Student: Which surface does this nanobody cover on its target, peptidase S24 from Methylophilaceae?

Tutor: A patch of strands and loops, centred near the target's C-terminus. Structures and binding changes alike come from computer prediction, not experiment.

Student: Here is the target: MKNDNRKITTRKPGSGRKVGSGTFREETSVIRVPNSQKPVIIDFLESYAKKQRQAEQKDNLDAVDEFSEPVLGLPSLSLPLYQSKVPAGLPAPADNDVEEQIDMYEYLIRDGNDTFFITIQGESMIEAGLMPGDKAIVVKGKQASLGDIVLAMIDGEFTVKTLSKQPNGLPKLLPENSSGKYAPILITKQMEFEITGVVTGSFRRFK

And the starting nanobody: DVQLVESGGGLVQPGGSLRLSCAASESLSDFNSMAWYRQGPGEQRELVAVIFSTGKIKYADSVKGRFTISRDNAKNMVYLLMSNLRPEDTAVYYCNRLFDSPWGQGTQVTVSS

The two are predicted to dock like this:
Amino acid sequence: MKNDNRKITTRKPGSGRKVGSGTFREETSVIRVPNSQKPVIIDFLESYAKKQRQAEQKDNLDAVDEFSEPVLGLPSLSLPLYQSKVPAGLPAPADNDVEEQIDMYEYLIRDGNDTFFITIQGESMIEAGLMPGDKAIVVKGKQASLGDIVLAMIDGEFTVKTLSKQPNGLPKLLPENSSGKYAPILITKQMEFEITGVVTGSFRRFK
Amino acid sequence: DVQLVESGGGLVQPGGSLRLSCAASESLSDFNSMAWYRQGPGEQRELVAVIFSTGKIKYADSVKGRFTISRDNAKNMVYLLMSNLRPEDTAVYYCNRLFDSPWGQGTQVTVSS
């Protein structure tokens, strides 16, 4: 029966890899592993790091729910848009002059074949007019520009934010909520990141 | 609209290699992930490889270790280097943005002796 001669080695503080220079947010050290096991160990460490990133972003990611698609091929339904503007909170005489006819589907769904809906959860975008429970209209073929409201996927999870850019060229996702409850999300090279589509509109029913 | 045109397919023997190319009609956005998909006869289209906008790469288990995805933003190109090809890799291969439509014509890859 042979004893395992592995020594317990104490290391000076800071003798491992530089803190914050790798995928992990913690101090690291170098170990030798069999070459045949490297793929398994690397896969485990990538999953571990992904889980840590997801936990760090938990409070910043408002969930989105209920992905759905518009019904295609519906008959046009034109509805009037009147010329007179009705001030909120004040009575005004009705004005029956119709300025134009609109179809709400065509008005909202300009790229119909590439459009889907999501339900907004949380309050990170309230100052952009997106409230919890709203349906957001997402166009998935559209190129995103800085300043657009986007549906983004980060490490398999979706969120709605304003698209911006870091000085290093990587994406930056901004909440539209000045309460201080939400922080910008700085995208890193380790993240699985995709702009799934551009939010081009929203709708909400009060009744 | 960015148009994506696939090329580089062909007939190859088992164990052979091919490099597929995907040409974009204009600059690919720094924010878009690019993917290769394939559709075999009578099968649903399946994701083969993705290169995320961050540079992170993932492969389907069936091709891991044999296929390599890359992109060259200066040339507006996305590539799929396929090595050690097997008959089950026979399919029409498509390039697209991740989660995007419509689809191009694709490029046929046929692996047979």
């Amino acid at each position: 029966m042979k004893n395992d001669n592995r020594k317990i080695t104490t290391r000076k503080p800071g003798s491992g890899r530089k803190v914050g220079s790798g995928t992990f947010r913690e101090e690291t050290s170098v170990i030798r592993v069999p070459n045949s096991q490297k793929p398994v160990i690397i896969d485990f460490l990538e999953s571990y790091a992904k889980k840590q990133r997801q936990a760090e972003q938990k409070d910043n990611l408002d969930a989105v729910d209920e992905f759905s698609e518009p019904v295609l091929g519906l008959p046009s339904l034109s509805l009037p848009l009147y010329q007179s503007k009705v001030p909120a909170g004040l009575p005004a005489p009705a004005d029956n002059d119709v300025e134009e006819q609109i179809d709400m589907y065509e008005y909202l769904i300009r790229d119909g074949n590439d459009t889907f809906f999501i339900t907004i959860q949380g309050e990170s975008m309230i100052e952009a007019g997106l409230m919890p429970g709203d349906k957001a209209i997402v166009v998935k073929g559209k190129q995103a520009s800085l300043g657009d409201i986007v549906l983004a996927m980060i490490d398999g999870e979706f969120t709605v934010k304003t698209l911006s850019k870091q000085p290093n060229g990587l994406p930056k996702l901004l909440p539209e909520n000045s309460s201080g409850k939400y922080a910008p999300i700085l995208i890193t090279k380790q993240m699985e990141f995709e702009i799934t589509g551009v939010v081009t509109g929203s709708f909400r029913r009060f009744k | 609209d960015v148009q994506l045109v696939e090329s580089g397919g062909g007939l190859v023997q088992p164990g052979g290699s091919l490099r597929l190319s995907c040409a974009a009609s204009e600059s690919l956005s720094d924010f878009n992930s690019m993917a290769w998909y394939r559709q075999g006869p009578g099968e649903q289209r399946e994701l083969v490889a993705v290169i995320f906008s961050t540079g992170k790469i993932k492969y389907a288990d069936s091709v891991k270790g044999r296929f390599t995805i890359s992109r060259d933003n200066a040339k507006n190109m996305v590539y799929l280097l396929m090595s050690n090809l097997r008959p089950e890799d026979t399919a029409v291969y498509y390039c697209n943005r991740l989660f995007d439509s419509p689809w191009g014509q694709g490029t046929q890859v046929t692996v047979s002796s």

Tutor: Numbering runs sequentially along each chain, without an antibody scheme. Mutations are the binder's, and the residues they touch are the target's. Each round is compared with the incumbent, the best design so far.

Student: In CDR1, Ser33 hydrogen-bonds to Glu194 and the Phe193 backbone. Does S33R weaken or strengthen binding?

Tutor: It weakens predicted binding sharply. No reliable pose emerges; arginine probably cannot fit where serine makes those short bonds.

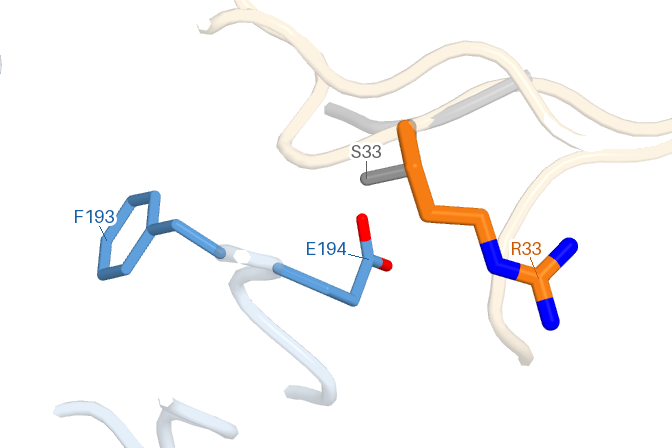
S33R overlaid on the earlier pose by Phe193 and Glu194, with old side chains gray, new orange and target residues blue. The close-ups each come from a single predicted structure, whose polar contacts are dashed; the text counts only contacts that most of the models share.

Student: Ser29 grazes Gln143 and Ala144, while CDR3's Phe99 rests on Glu194 and Thr196. Would S29A with F99N mature affinity?

Tutor: No, predicted affinity erodes badly, leaving the pose uncertain. Losing the aromatic ring may be responsible, but neither mutation is isolated.

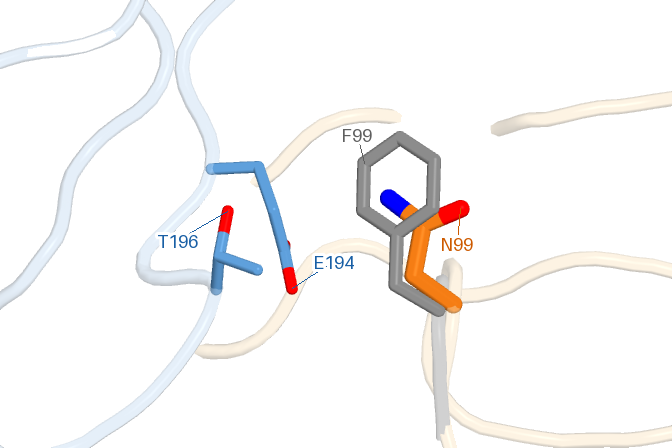
F99N overlaid on the earlier pose near Glu194 and Thr196.

Student: CDR3's Asp100 sits near the like-charged Asp114, which Ser101 hydrogen-bonds. Does D100Q with S101G reduce binding?

Tutor: Yes, greatly, in the prediction. There is no dependable pose to explain why, but removing the charge is evidently not enough.

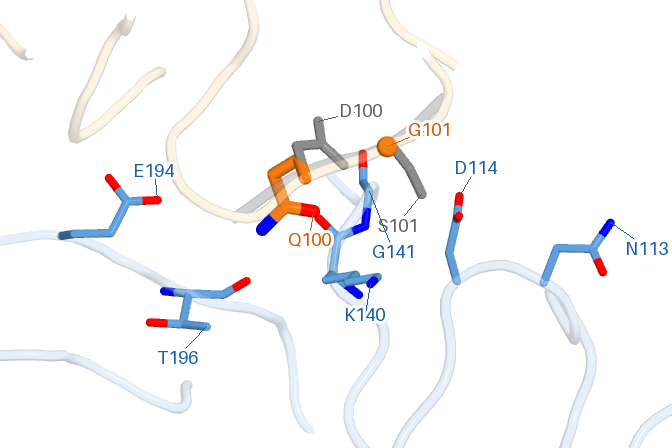
D100Q and S101G overlaid on the earlier pose near Asp114 and Lys140.

Student: Ser27 brushes Gln143; CDR2's Thr54 lies against Lys189 and bonds to the Met191 backbone. Is S27A with T54R worth synthesizing for tighter binding?

Tutor: No, it is predicted to bind far worse, without a settled pose. Arginine might crowd and repel Lys189, though either mutation could contribute.

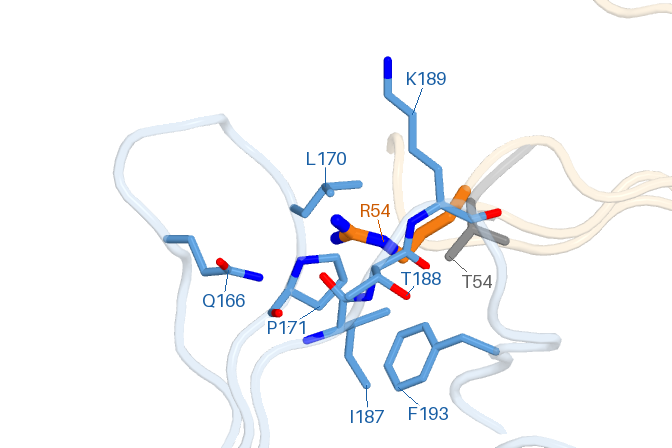
T54R overlaid on the earlier pose near Lys189 and Phe193.

Student: Back to Asp100 and Ser101, both beside Asp114. What does D100P with S101A do?

Tutor: It strengthens predicted binding and becomes the incumbent. Pro100 grazes Lys140, Ala101 has no lasting contact, and the binder's Phe99 gains Phe158. Proline may stiffen CDR3 while removing repulsion, but the pair shares the credit.

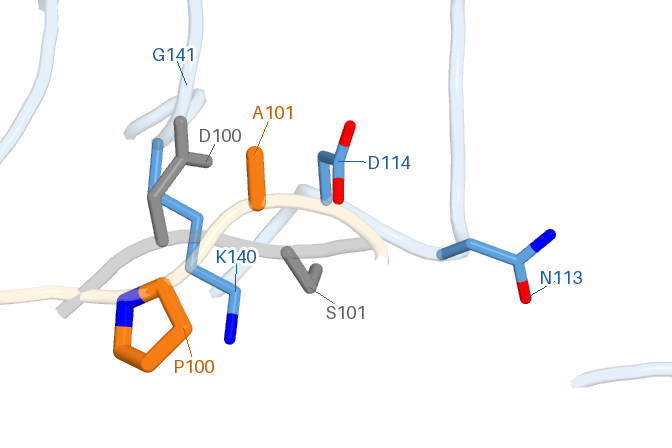
D100P and S101A near Asp114 and Lys140.

Student: CDR2's Phe52 packs against Met153 and Glu192. Is F52N affinity-maturing?

Tutor: No, computed affinity falls steeply, and no convincing pose remains. Small, polar asparagine presumably cannot replace the ring's broad nonpolar contact.

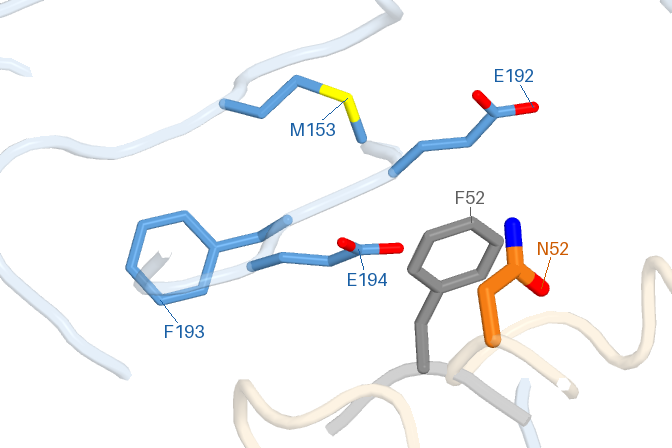
F52N near Met153 and Glu192.

Student: CDR1's Phe31 nestles among Leu146, Leu163, Pro171 and Ile195, pairing backbones with Ile195. Does F31Y reduce binding?

Tutor: No, predicted binding increases, so Tyr31 is carried forward. It trades Leu146 for Ala144 and keeps the rest. The binder's Ser53 and Thr54 gain contacts with Phe193, and its Asp1 with Asp114, although Ser29 loses Gln143. The hydroxyl shows no bond of its own, so perhaps the binder simply seats better.

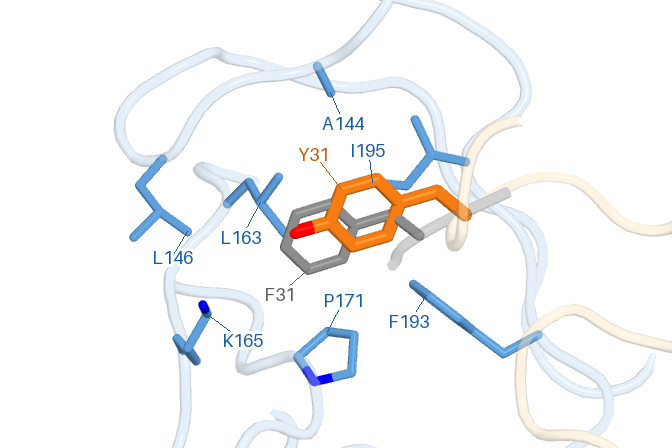
F31Y among Ala144, Leu163, Pro171 and Ile195.

Student: Thr54 now touches Lys189 and Phe193 and bonds to the Met191 backbone. Is T54S worth making?

Tutor: Probably not; predicted binding looks unchanged, and Thr54 stays. Serine loses the packing but keeps the bond, suggesting the hydroxyl matters more than the methyl.

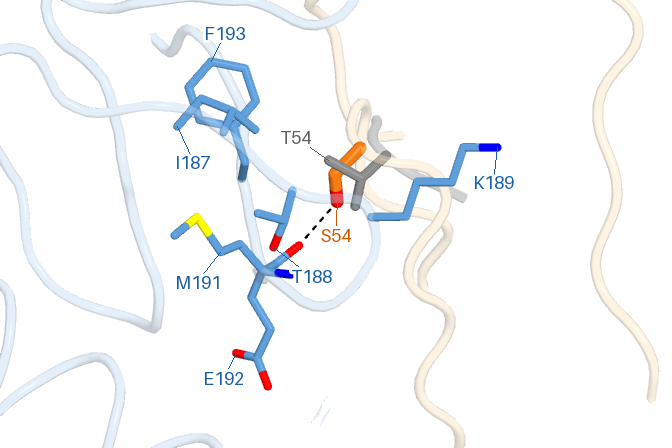
T54S near Lys189, Met191 and Phe193.

Student: Take that same Thr54, plus CDR3's Arg97, which skims Gly141. Does T54G with R97K weaken or strengthen binding?

Tutor: It weakens modelled binding. Lys97 bonds to the Lys140 backbone, but Gly54 loses the Met191 bond and most packing. That fits a useful hydroxyl, without clearing lysine of blame.

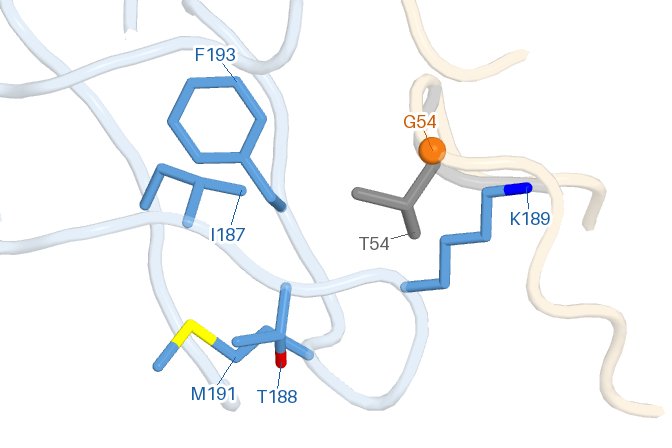
T54G near Lys189, Met191 and Phe193.

Student: Tyr31 contacts Ala144, Leu163, Pro171 and Ile195; CDR2's Lys56 leans on Gln190 and Glu192. Would Y31F with K56R mature affinity?

Tutor: No, predicted affinity erodes severely. Phe31 loses Ala144, and the binder's Phe99 leaves Lys140. Arg56 forms salt bridges with Glu46 and Glu192 but approaches the target's positive Arg53. Undoing tyrosine's earlier gain probably contributes, and repulsion may too.

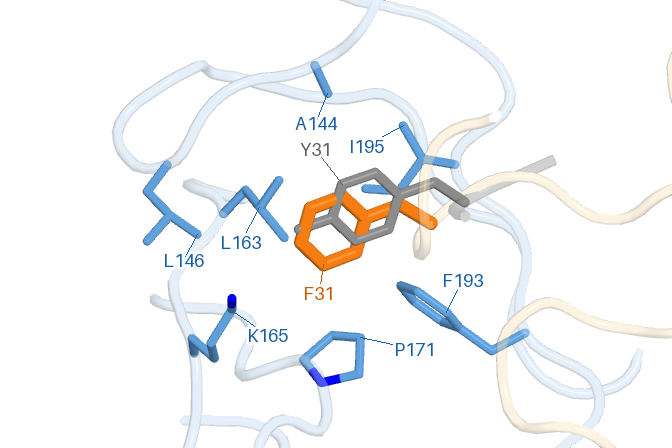
Y31F among Ala144, Leu163, Pro171 and Ile195.

Student: CDR3's Leu98 only just reaches Met153 and Glu194. Does L98Y reduce binding?

Tutor: No, predicted binding holds, and the incumbent stands. Tyrosine packs against both, and the binder's Arg97 bonds to the Thr196 backbone, while its Asp1 loses the Asp114 bond. The changes may cancel.

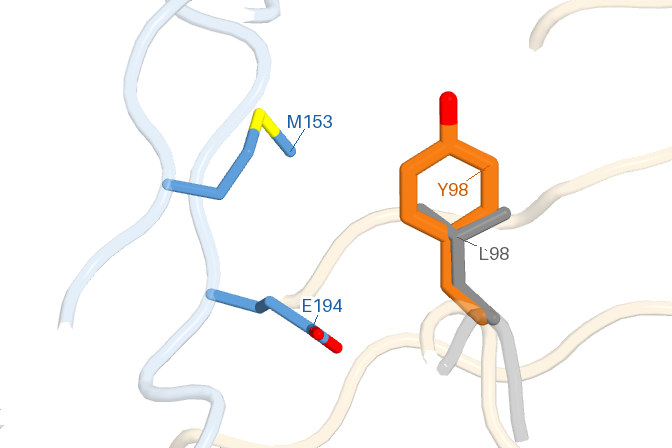
L98Y near Met153 and Glu194.

Student: Arg97 skims Gly141, and Pro100's backbone bonds to Lys140. Is R97K with P100W worth synthesizing?

Tutor: No, it is expected to bind worse. Lys97 grazes Lys140, and Trp100 covers Asp114, Lys140 and Gly141. However, the binder's Phe99 loses Phe67 and Phe116 while gaining Met153, so CDR3 may be shifting away from useful aromatic partners.

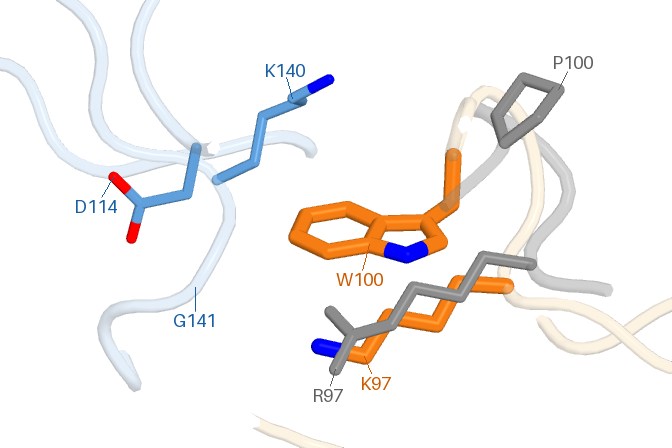
P100W and R97K near Asp114, Lys140 and Gly141.

Student: CDR1's Asn32 lightly touches Glu194 and Ile195; Ala101 has no stable partner. Which way does N32W with A101G move binding?

Tutor: It strengthens predicted binding, giving a new incumbent. Trp32 lies against Gln143, and Gly101 brushes Lys140. The binder's Ser27 and Ser29 also engage Gln143, and its Arg97 bonds to the Thr196 backbone. Better coverage of that loop may help, though neither mutation is isolated.

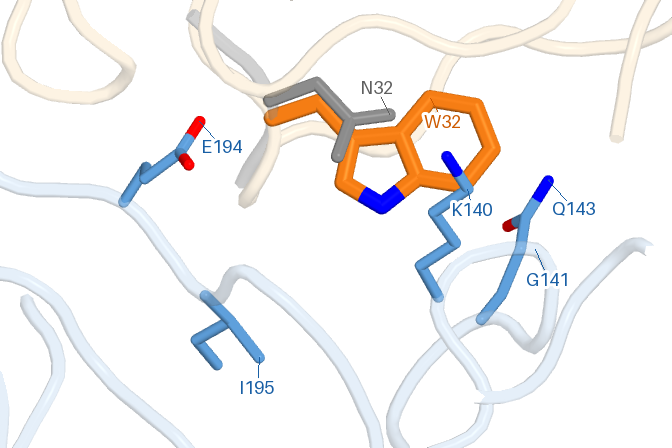
N32W near Gln143 and Glu194.

Student: Ser33 bonds to Phe193 and Glu194, and Phe52 covers Met153 and Glu192. Do S33R and F52N together mature affinity?

Tutor: No, computed affinity drops heavily, as with each alone. Arg33 gains a Glu194 salt bridge but loses serine's backbone contacts, and Asn52 scarcely reaches Glu192. The binder's Ser53 and Thr54 also lose contacts with Phe193. Charge pairing apparently cannot replace close fit.

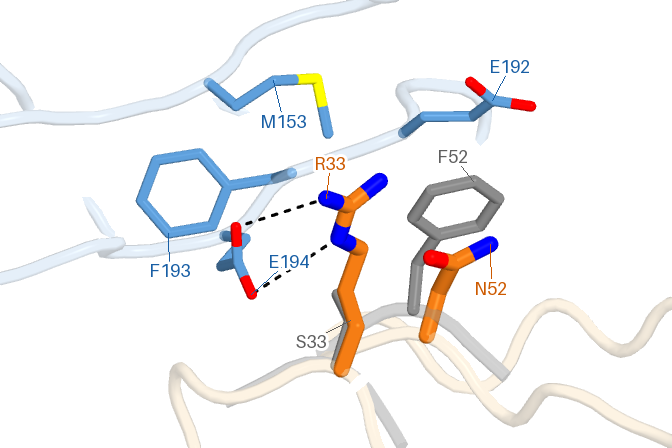
S33R and F52N near Met153, Glu192, Phe193 and Glu194.

Student: Beside that Phe52, Ser53 bonds to the Phe193 backbone through both its backbone and hydroxyl. Does F52M with S53F reduce binding?

Tutor: Yes, drastically in the prediction, with no trustworthy pose. The pair removes a flat ring and a hydroxyl, and Phe53 may be too bulky.

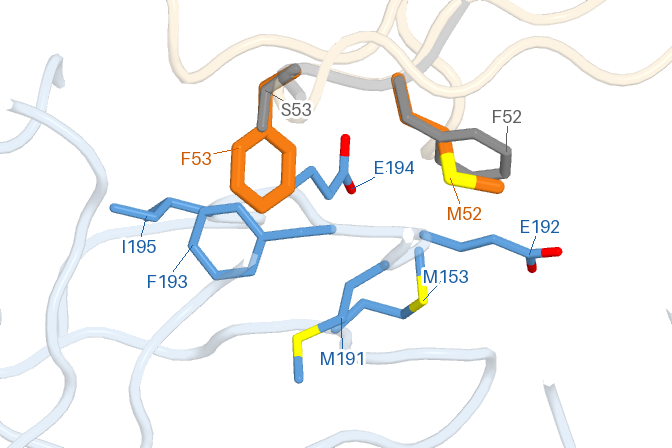
S53F and F52M overlaid on the earlier pose near Met153 and Phe193.

Student: Ser53 also packs against Phe193, besides those two bonds. Is S53D worth making?

Tutor: No, predicted binding is worse. Aspartate keeps the packing and backbone pairing but loses the side-chain bond, probably because it cannot donate a hydrogen to a backbone carbonyl.

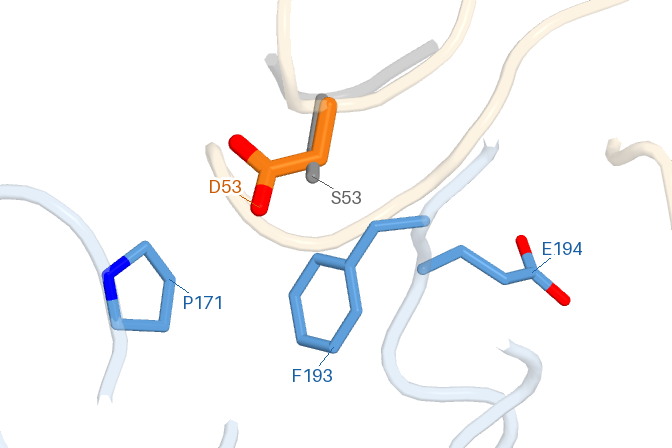
S53D near Pro171, Phe193 and Glu194.

Student: Ser29 rests on Gln143, and Arg97 bonds to the Lys140 and Thr196 backbones. Does S29A with R97I weaken or strengthen binding?

Tutor: It weakens predicted binding greatly, and the pose is unresolved. Isoleucine cannot make arginine's bonds, but S29A appears in both this and an earlier losing pair, so blame stays uncertain.

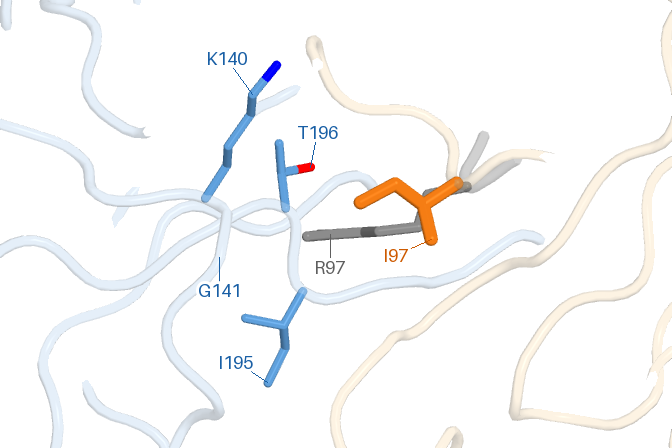
R97I overlaid on the earlier pose near Lys140 and Thr196.

Student: Which design is best overall?

Tutor: The one carrying F31Y, N32W, D100P and S101G. It has a confidently modelled interface and far better predicted binding than the start.

Its sequence is: DVQLVESGGGLVQPGGSLRLSCAASESLSDYWSMAWYRQGPGEQRELVAVIFSTGKIKYADSVKGRFTISRDNAKNMVYLLMSNLRPEDTAVYYCNRLFPGPWGQGTQVTVSS

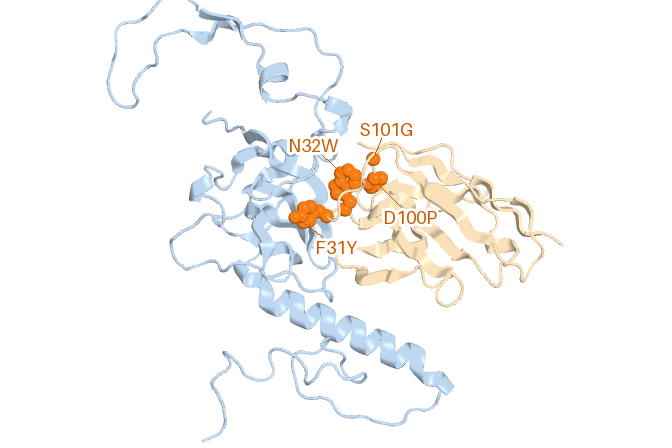
The final complex, target pale blue and binder pale orange, with side chains differing from the start as orange spheres.

Student: What does this target want from a binder?

Tutor: The predictions favor a close fit along its Met191 to Thr196 stretch, with small hydroxyl side chains at binder positions 33, 53 and 54. Around these they favor aromatics: Tyr31 against Leu163, Pro171 and Ile195, Phe52 over Met153, and Phe99 among Phe67, Phe116 and Phe158. Trp32, Arg97, Pro100 and Gly101 are also favored, though the evidence comes only from paired mutations.

They argue against arginine at binder position 33, aspartate at 53 and asparagine at 52, and, less certainly, against bulk at 53, 54 or 100. Extra salt bridges seem a poor trade for backbone hydrogen bonds and aromatic packing.